Researcher: The target is an HMA domain-containing protein from Bacteroidota.

Target sequence: MNTLKFKSNINCTGCLSKVTPVMNDEKAIQQWDVNLEHDDRTLTVETNDLSAEEVQKIVGKVGFKAQLIED

Starting nanobody, numbered sequentially: QVQLQESGGGLVQAGDSLRLSCAASGRTHHIKEIGWFRQAPGKEREFVAGIDWYSGSTHYADFVKGRFTISRDNVKNTVYLQMNSLKPEDTAVYYCAAFATQYRSGRKKWEIYWGQGTQVTVSS

Predicted starting complex, target first:
């Protein structure tokens, strides 16, 4: 189980309406969350199978960007 | 587990004002945000305004341009959309939506609950 964290531009309720269905429909995502109270709008994704690039493509389909936060 | 009931729609003239209400009931403590969306005939549903359930921070779509104001009454668990300077292009069914989290098998999941919609018609 890998936890991927991204800085995102998911910054409002309208953004959640677009992101939530695509993230919930992705079978390879075990859990996801967006911290709307953080300036980075941190997107956290738990997955066994997805790479950071694949997560970026998923959110990109609905018009959002995510930049991987590396340690 | 969250029920939303919209009210306040109707037929008005261009330039008029309306206030929409969205009453939330059920497991409202799981709500993180409530927002208003609208859908005109032949168009996709689009975001109008949103408010953080607890902090009260507000967000607006660009087309609102200060004409609409979202607010919340914490005692009544009700969210309002004050719509001023209405235009014919604002004609749509207006929906409220609640964005909540719940846990299933120890995992956090976001859910969207939609109201039934209330019609707003603005004649020229």
């Amino acid at each position: 189980m890998n936890t991927l964290k991204f800085k995102s531009n998911i910054n409002c309720t309208g953004c959640l309406s677009k992101v939530t269905p695509v993230m919930n429909d992705e079978k390879a995502i075990q859990q996801w969350d967006v911290n709307l109270e953080h300036d980075d709008r941190t997107l956290t994704v738990e997955t066994n199978d997805l790479s950071a690039e694949e997560v970026q493509k998923i959110v990109g389909k609905v018009g959002f960007k995510a930049q991987l936060i590396e340690d | 587990q969250v029920q939303l009931q919209e009210s306040g729609g109707g037929l008005v003239q261009a330039g008029d004002s309306l206030r929409l209400s969205c009453a939330a009931s059920g497991r409202t403590h799981h709500i993180k945000e409530i927002g208003w969306f609208r859908q005109a005939p032949g168009k996709e549903r689009e975001f109008v305004a949103g408010i953080d359930w607890y902090s009260g921070s507000t967000h607006y779509a660009d087309f609102v341009k200060g004409r609409f104001t979202i607010s919340r009454d914490n005692v009544k668990n009700t969210v309002y959309l004050q719509m001023n300077s209405l235009k014919p292009e604002d004609t749509a069914v207006y929906y409220c939506a609640a964005f909540a989290t719940q846990y299933r098998s120890g995992r956090k999941k976001w859910e969207i609950y939609w109201g039934q919609g209330t019609q707003v018609t603005v004649s020229s």

Modeller: All structures and binding changes here are computed predictions, not measurements.

Researcher: The binder's Lys108, in CDR3, forms a salt bridge with target Asp33 and a backbone hydrogen bond to target Gln31. Any predicted binding penalty from histidine in its place?

Modeller: Yes, a penalty, and no reliable pose emerges. Histidine is shorter and mostly uncharged, so it probably cannot keep the salt bridge.

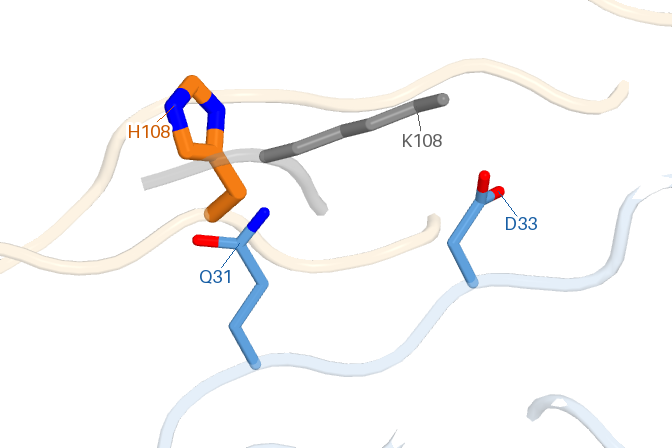
Histidine (orange) in place of Lys108 (gray), with target Gln31 and Asp33 (blue). Each close-up shows one of several predicted models, with close polar atoms joined by dashes; a bond that most other predictions lack is treated as absent in the text.

Researcher: Next door, binder Arg107 rests against target Gln30 and hydrogen-bonds to its backbone. Tell me if asparagine there compromises predicted binding.

Modeller: No, it is intact. Asparagine lies against target Gln30 and Gln31, though binder His59 loses target Cys12. The hydrogen bond seems dispensable.

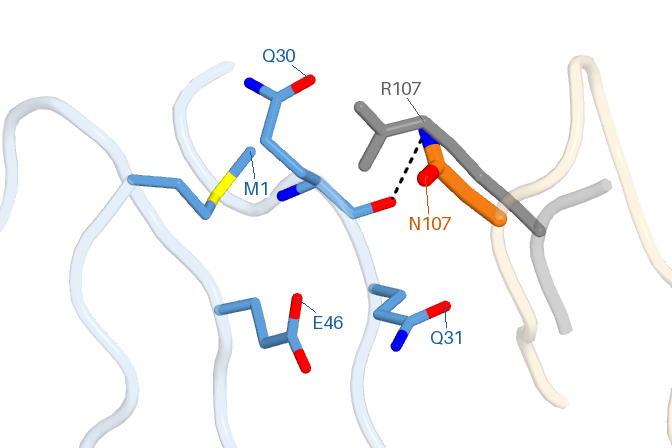
Asparagine in place of Arg107, with target Gln30, Gln31 and Glu46.

Researcher: In CDR1, binder Glu33 hydrogen-bonds to target Thr13 and touches target Leu36. Will aspartate let the binder engage more strongly?

Modeller: No, about as strongly, by prediction. Aspartate gives up Leu36 but keeps the bond to Thr13 and sits against it, which may compensate.

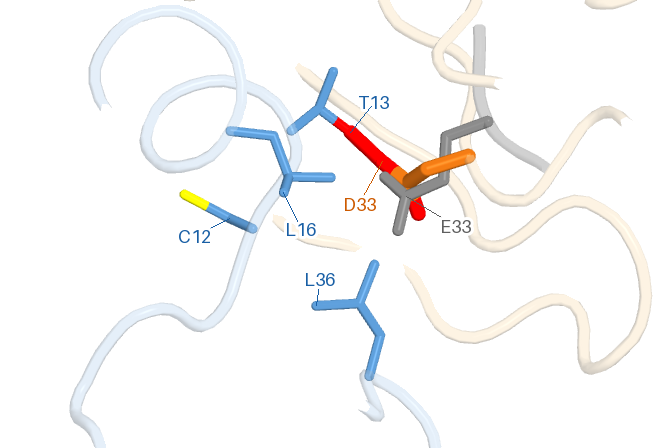
Aspartate in place of Glu33, with target Thr13 and Leu36.

Researcher: Judge valine in place of that same Glu33: does predicted binding drop?

Modeller: No, it holds steady. Valine leans on target Thr13 without hydrogen bonding, so in this pose a nonpolar contact apparently suffices.

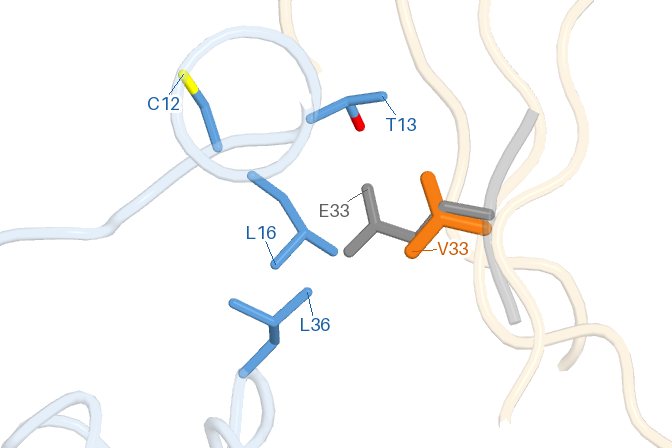
Valine in place of Glu33, with target Thr13 and Leu36.

Researcher: With lysine in place of Arg107, the binder residue bonded to target Gln30, is the binder expected to attach better?

Modeller: No, about as before. Lysine only grazes target Met1, Gln30 and Gln31, again suggesting this position contributes little.

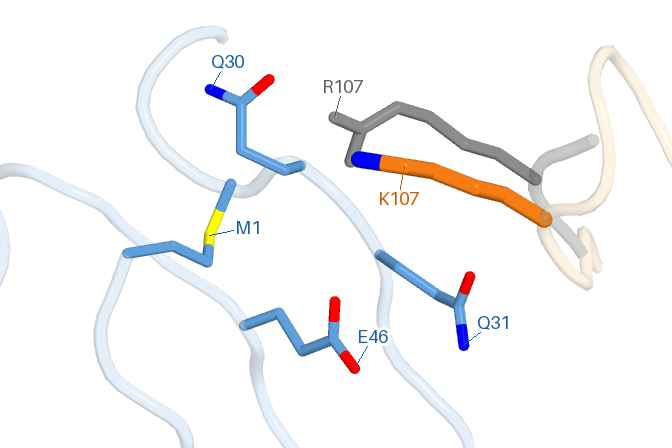
Lysine in place of Arg107, with target Met1, Gln30 and Gln31.

Researcher: Binder Phe99, in CDR3, presses against the target helix at Thr13, Leu16 and Ser17. Any predicted penalty from tyrosine?

Modeller: Yes, a penalty, and the binder cannot be placed with confidence. The added hydroxyl may find too little room against the helix.

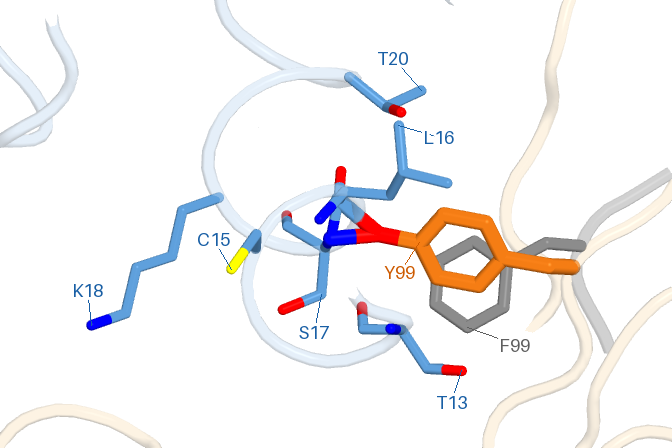
Tyrosine in place of Phe99, with target Thr13, Leu16 and Ser17.

Researcher: Binder Gly35, in CDR1, just brushes target Thr13. Tell me if aspartate there compromises modelled binding.

Modeller: Yes, it is compromised, and the pose is uncertain. A charged side chain probably crowds a spot where glycine needs almost no space.

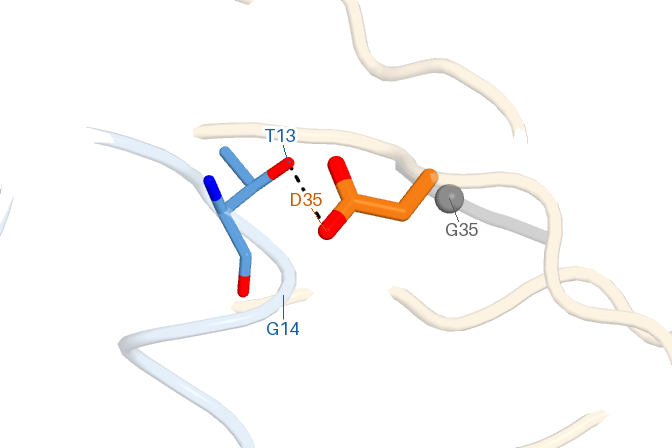
Aspartate in place of Gly35, with target Thr13 and Gly14.

Researcher: Back to binder Phe99, against target Thr13, Leu16 and Ser17. Will leucine give stronger predicted engagement?

Modeller: Yes, far stronger, and this design becomes the running best. Leucine keeps those contacts and adds target Thr20 as the pose shifts. Binder Glu33 leaves target Leu36 and hydrogen-bonds to target Ser17 and the Gly14 backbone. In the framework, Phe47 gains target Lys18, while Phe37 loses target Gly14 and Ser17. A smaller, flexible hydrophobe likely lets the helix seat better than a ring does.

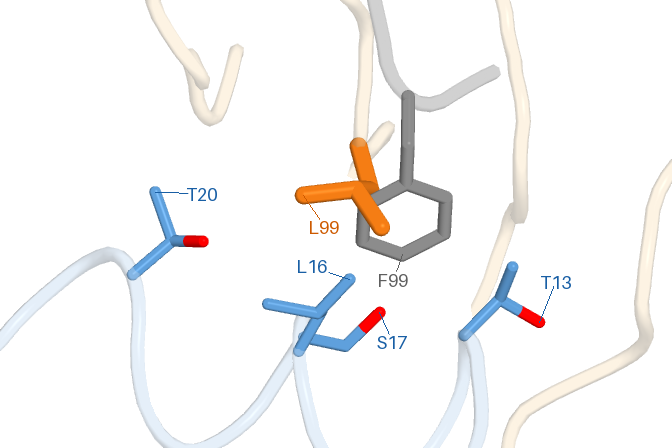
Leucine in place of Phe99, with target Thr13, Leu16, Ser17 and Thr20.

Researcher: Binder Asp52, in CDR2, now hydrogen-bonds to target Thr13. Judge tryptophan in its place: does predicted binding drop?

Modeller: Yes, steeply, with no dependable pose. The bulky ring probably both breaks that bond and obstructs the start of the target helix.

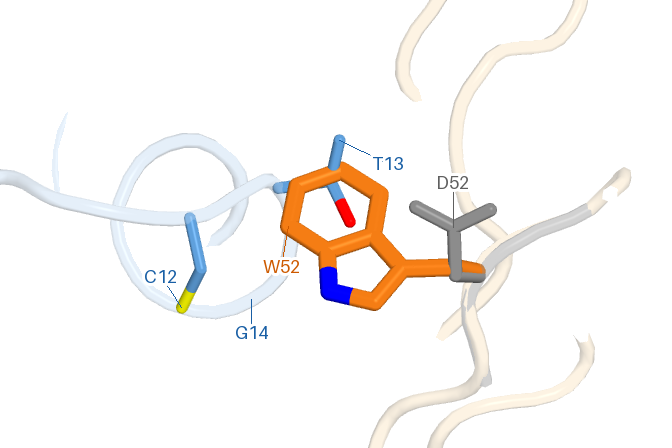
Tryptophan in place of Asp52, laid onto the earlier pose, with target Cys12, Thr13 and Gly14.

Researcher: Next come leucine in place of Lys32, tyrosine in place of Glu33 and phenylalanine in place of Glu111. Binder Lys32 skims target Thr13, Glu33 bonds to target Thr13, Gly14 and Ser17, and Glu111 skims target Thr20 and Asn24. Is the binder expected to attach better?

Modeller: No, less well. Leu32 and Phe111 remain marginal, and Tyr33 covers Glu33's partners without hydrogen bonds. Binder Trp110 gains target Thr20 and binder Ile112 gains target Ser17, but binder His59 loses target Gly14. The lost bonds may matter, though no replacement is isolated.

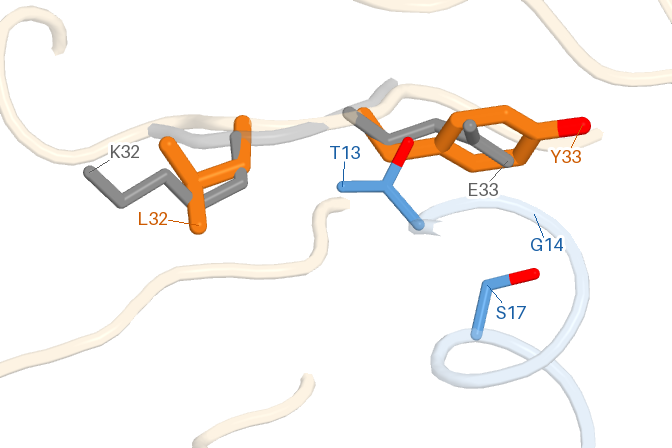
Tyrosine in place of Glu33 and leucine in place of Lys32, with target Thr13, Gly14 and Ser17.

Researcher: Any predicted penalty from leucine alone in place of Glu33, with its bonds to target Thr13, Gly14 and Ser17?

Modeller: Yes, a penalty. Leucine meets target Thr13, Leu16 and Leu36, and the pose shifts. Binder Phe37 and Phe47 move onto target Thr13, while binder Asp52 loses its bond there and Phe47 leaves target Lys18. The new packing seemingly fails to repay the lost hydrogen bonds.

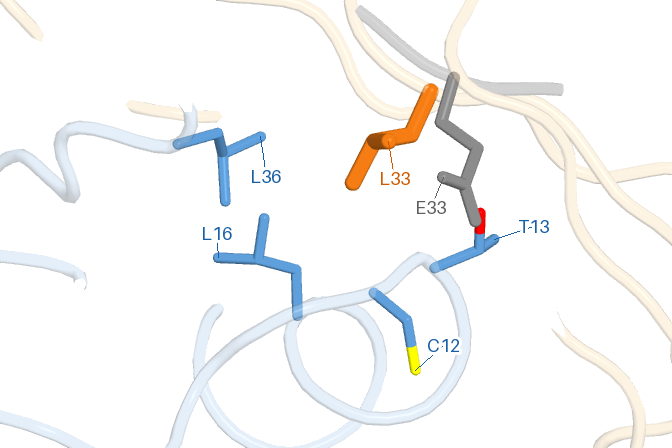
Leucine in place of Glu33, the old binder laid onto the new pose, with target Thr13, Leu16 and Leu36.

Researcher: Now combine leucine in place of Glu33 with arginine in place of Lys108 and methionine in place of Ile112. Glu33 has those same bonds, Lys108 holds target Gln31 and Asp33, and Ile112 rests on target Thr20 and Pro21. Tell me if this compromises predicted binding.

Modeller: It doesn't; it strengthens it, and all three carry into the running best. Arg108 keeps lysine's partners, adding a salt bridge to target Glu37 and a hydrogen bond to the target Val34 backbone. Met112 keeps isoleucine's contacts, and Leu33 touches target Thr13. Arginine's broad, charged tip plausibly suits this acidic patch, but its share cannot be separated from the others.

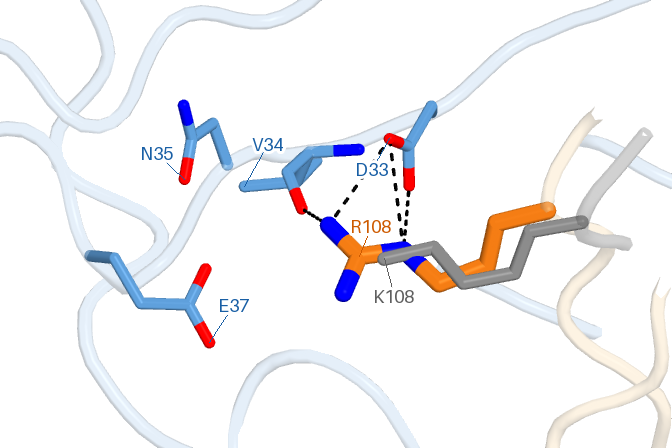
Arginine in place of Lys108, with target Asp33, Val34 and Glu37.

Researcher: Binder Arg107 now pairs with target Glu46, Arg108 with target Asp33 and Glu37, and Lys109 has no stable partner. Will tyrosine in place of Arg107, with isoleucine in place of both Arg108 and Lys109, give stronger predicted engagement?

Modeller: No, far weaker. All three hardly reach target Gln31, and Ile108 only grazes target Asp33. Removing the positive charges facing these acids is the likely cause, though individual blame is unclear.

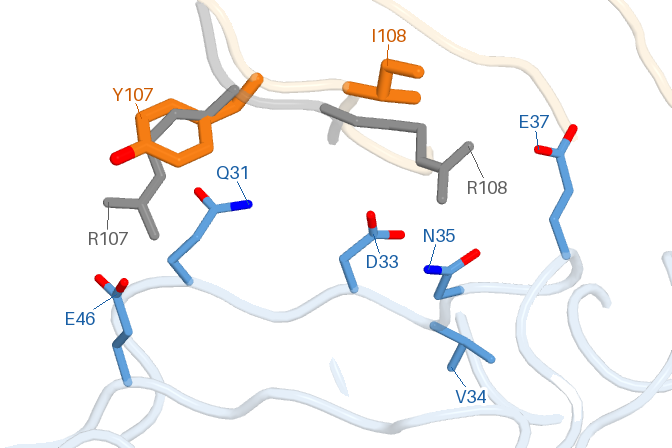
Isoleucine in place of Arg108 and tyrosine in place of Arg107, with target Gln31, Asp33, Glu37 and Glu46.

Researcher: Binder Tyr54, in CDR2, makes no lasting target contact. Judge serine in its place: does predicted binding drop?

Modeller: No, it climbs, so Ser54 joins the running best. Serine makes no lasting contact either. Binder Met112 gains target Ser17, but the contacts don't really explain the improvement.

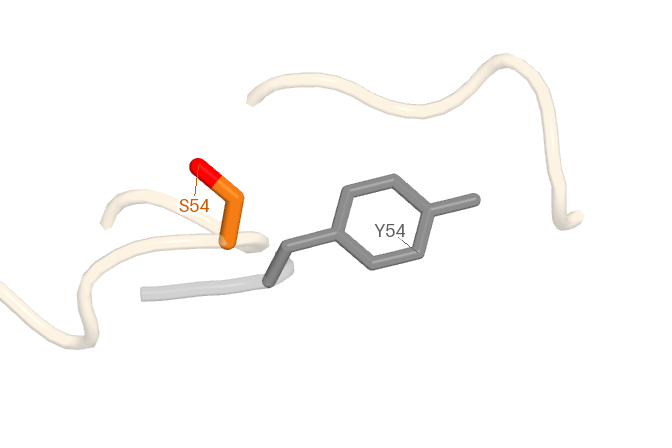
Serine in place of Tyr54, with no target residue near enough to draw.

Researcher: Binder Leu33 sits against target Thr13. With valine there, is the binder expected to attach better?

Modeller: No, far less well. Valine still touches Thr13, but binder His59, Leu99 and Met112 lose target Cys12, Thr13 and Ser17, respectively. Valine was tolerated in the starting design, so its fit probably depends on the pose and the other replacements.

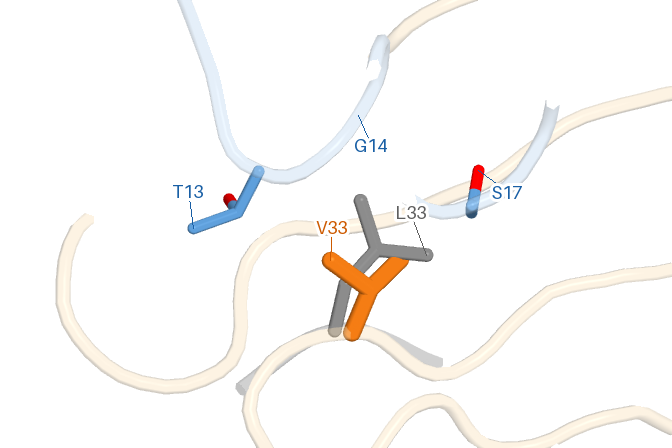
Valine in place of Leu33, with target Thr13, Gly14 and Ser17.

Researcher: Binder Arg107 has its salt bridge to target Glu46. Any predicted penalty from lysine in its place?

Modeller: None, and no bonus either. Lysine keeps the bridge and rests against target Gln31, so either positive side chain seems to serve. Arg107 stays.

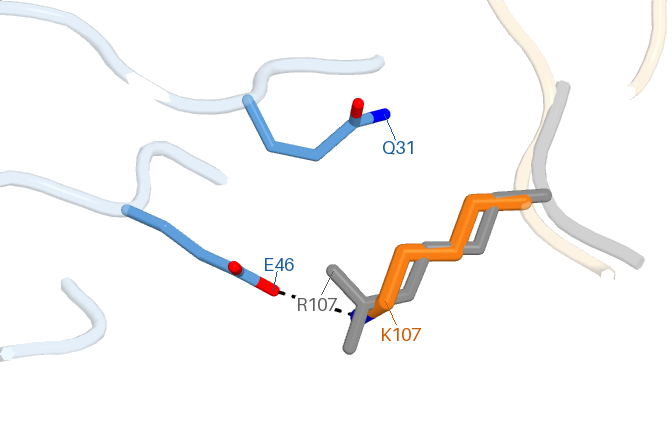
Lysine in place of Arg107, with target Gln31 and Glu46.

Researcher: Which design is best overall?

Modeller: The one carrying Leu33, Ser54, Leu99, Arg108 and Met112. It is predicted to bind far better than the start, with a confidently modelled interface.

Final sequence: QVQLQESGGGLVQAGDSLRLSCAASGRTHHIKLIGWFRQAPGKEREFVAGIDWSSGSTHYADFVKGRFTISRDNVKNTVYLQMNSLKPEDTAVYYCAALATQYRSGRRKWEMYWGQGTQVTVSS

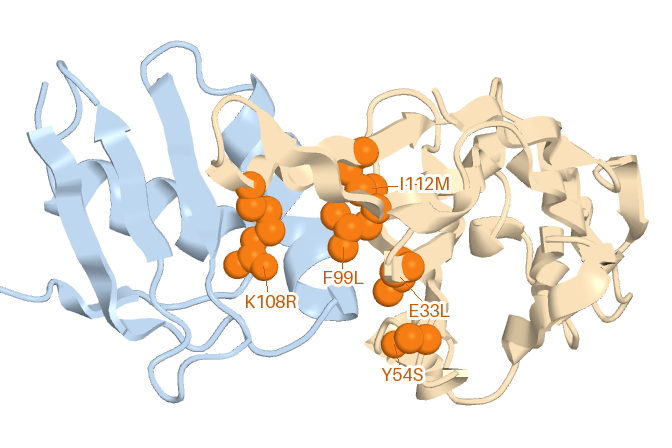
The final complex, target pale blue and binder pale orange, with side chains that differ from the start as orange spheres.

Researcher: What does this target want from a binder?

Modeller: Along the target helix from Thr13 to Pro21, the predictions favor flexible hydrophobic side chains, above all leucine at binder position 99, with methionine at 112 alongside. Near target Thr13, they favor keeping binder Gly35 and the hydrogen-bonding Asp52. Binder position 33 depends on context: leucine is carried only with Arg108 and Met112.

At the target's acidic Asp33 and Glu37, they favor a long, positive side chain at binder position 108, arginine in the best design. Position 107 accepts arginine or lysine opposite target Glu46. Binder Trp110, never replaced, spans target Leu16 and Trp32, and serine is preferred to tyrosine at binder position 54 for unclear reasons.

On the binder, the predictions argue against aromatic rings at 99, tryptophan at 52, aspartate at 35, histidine at 108, valine at 33 in the final setting, and stripping the positive charge from 107 through 109.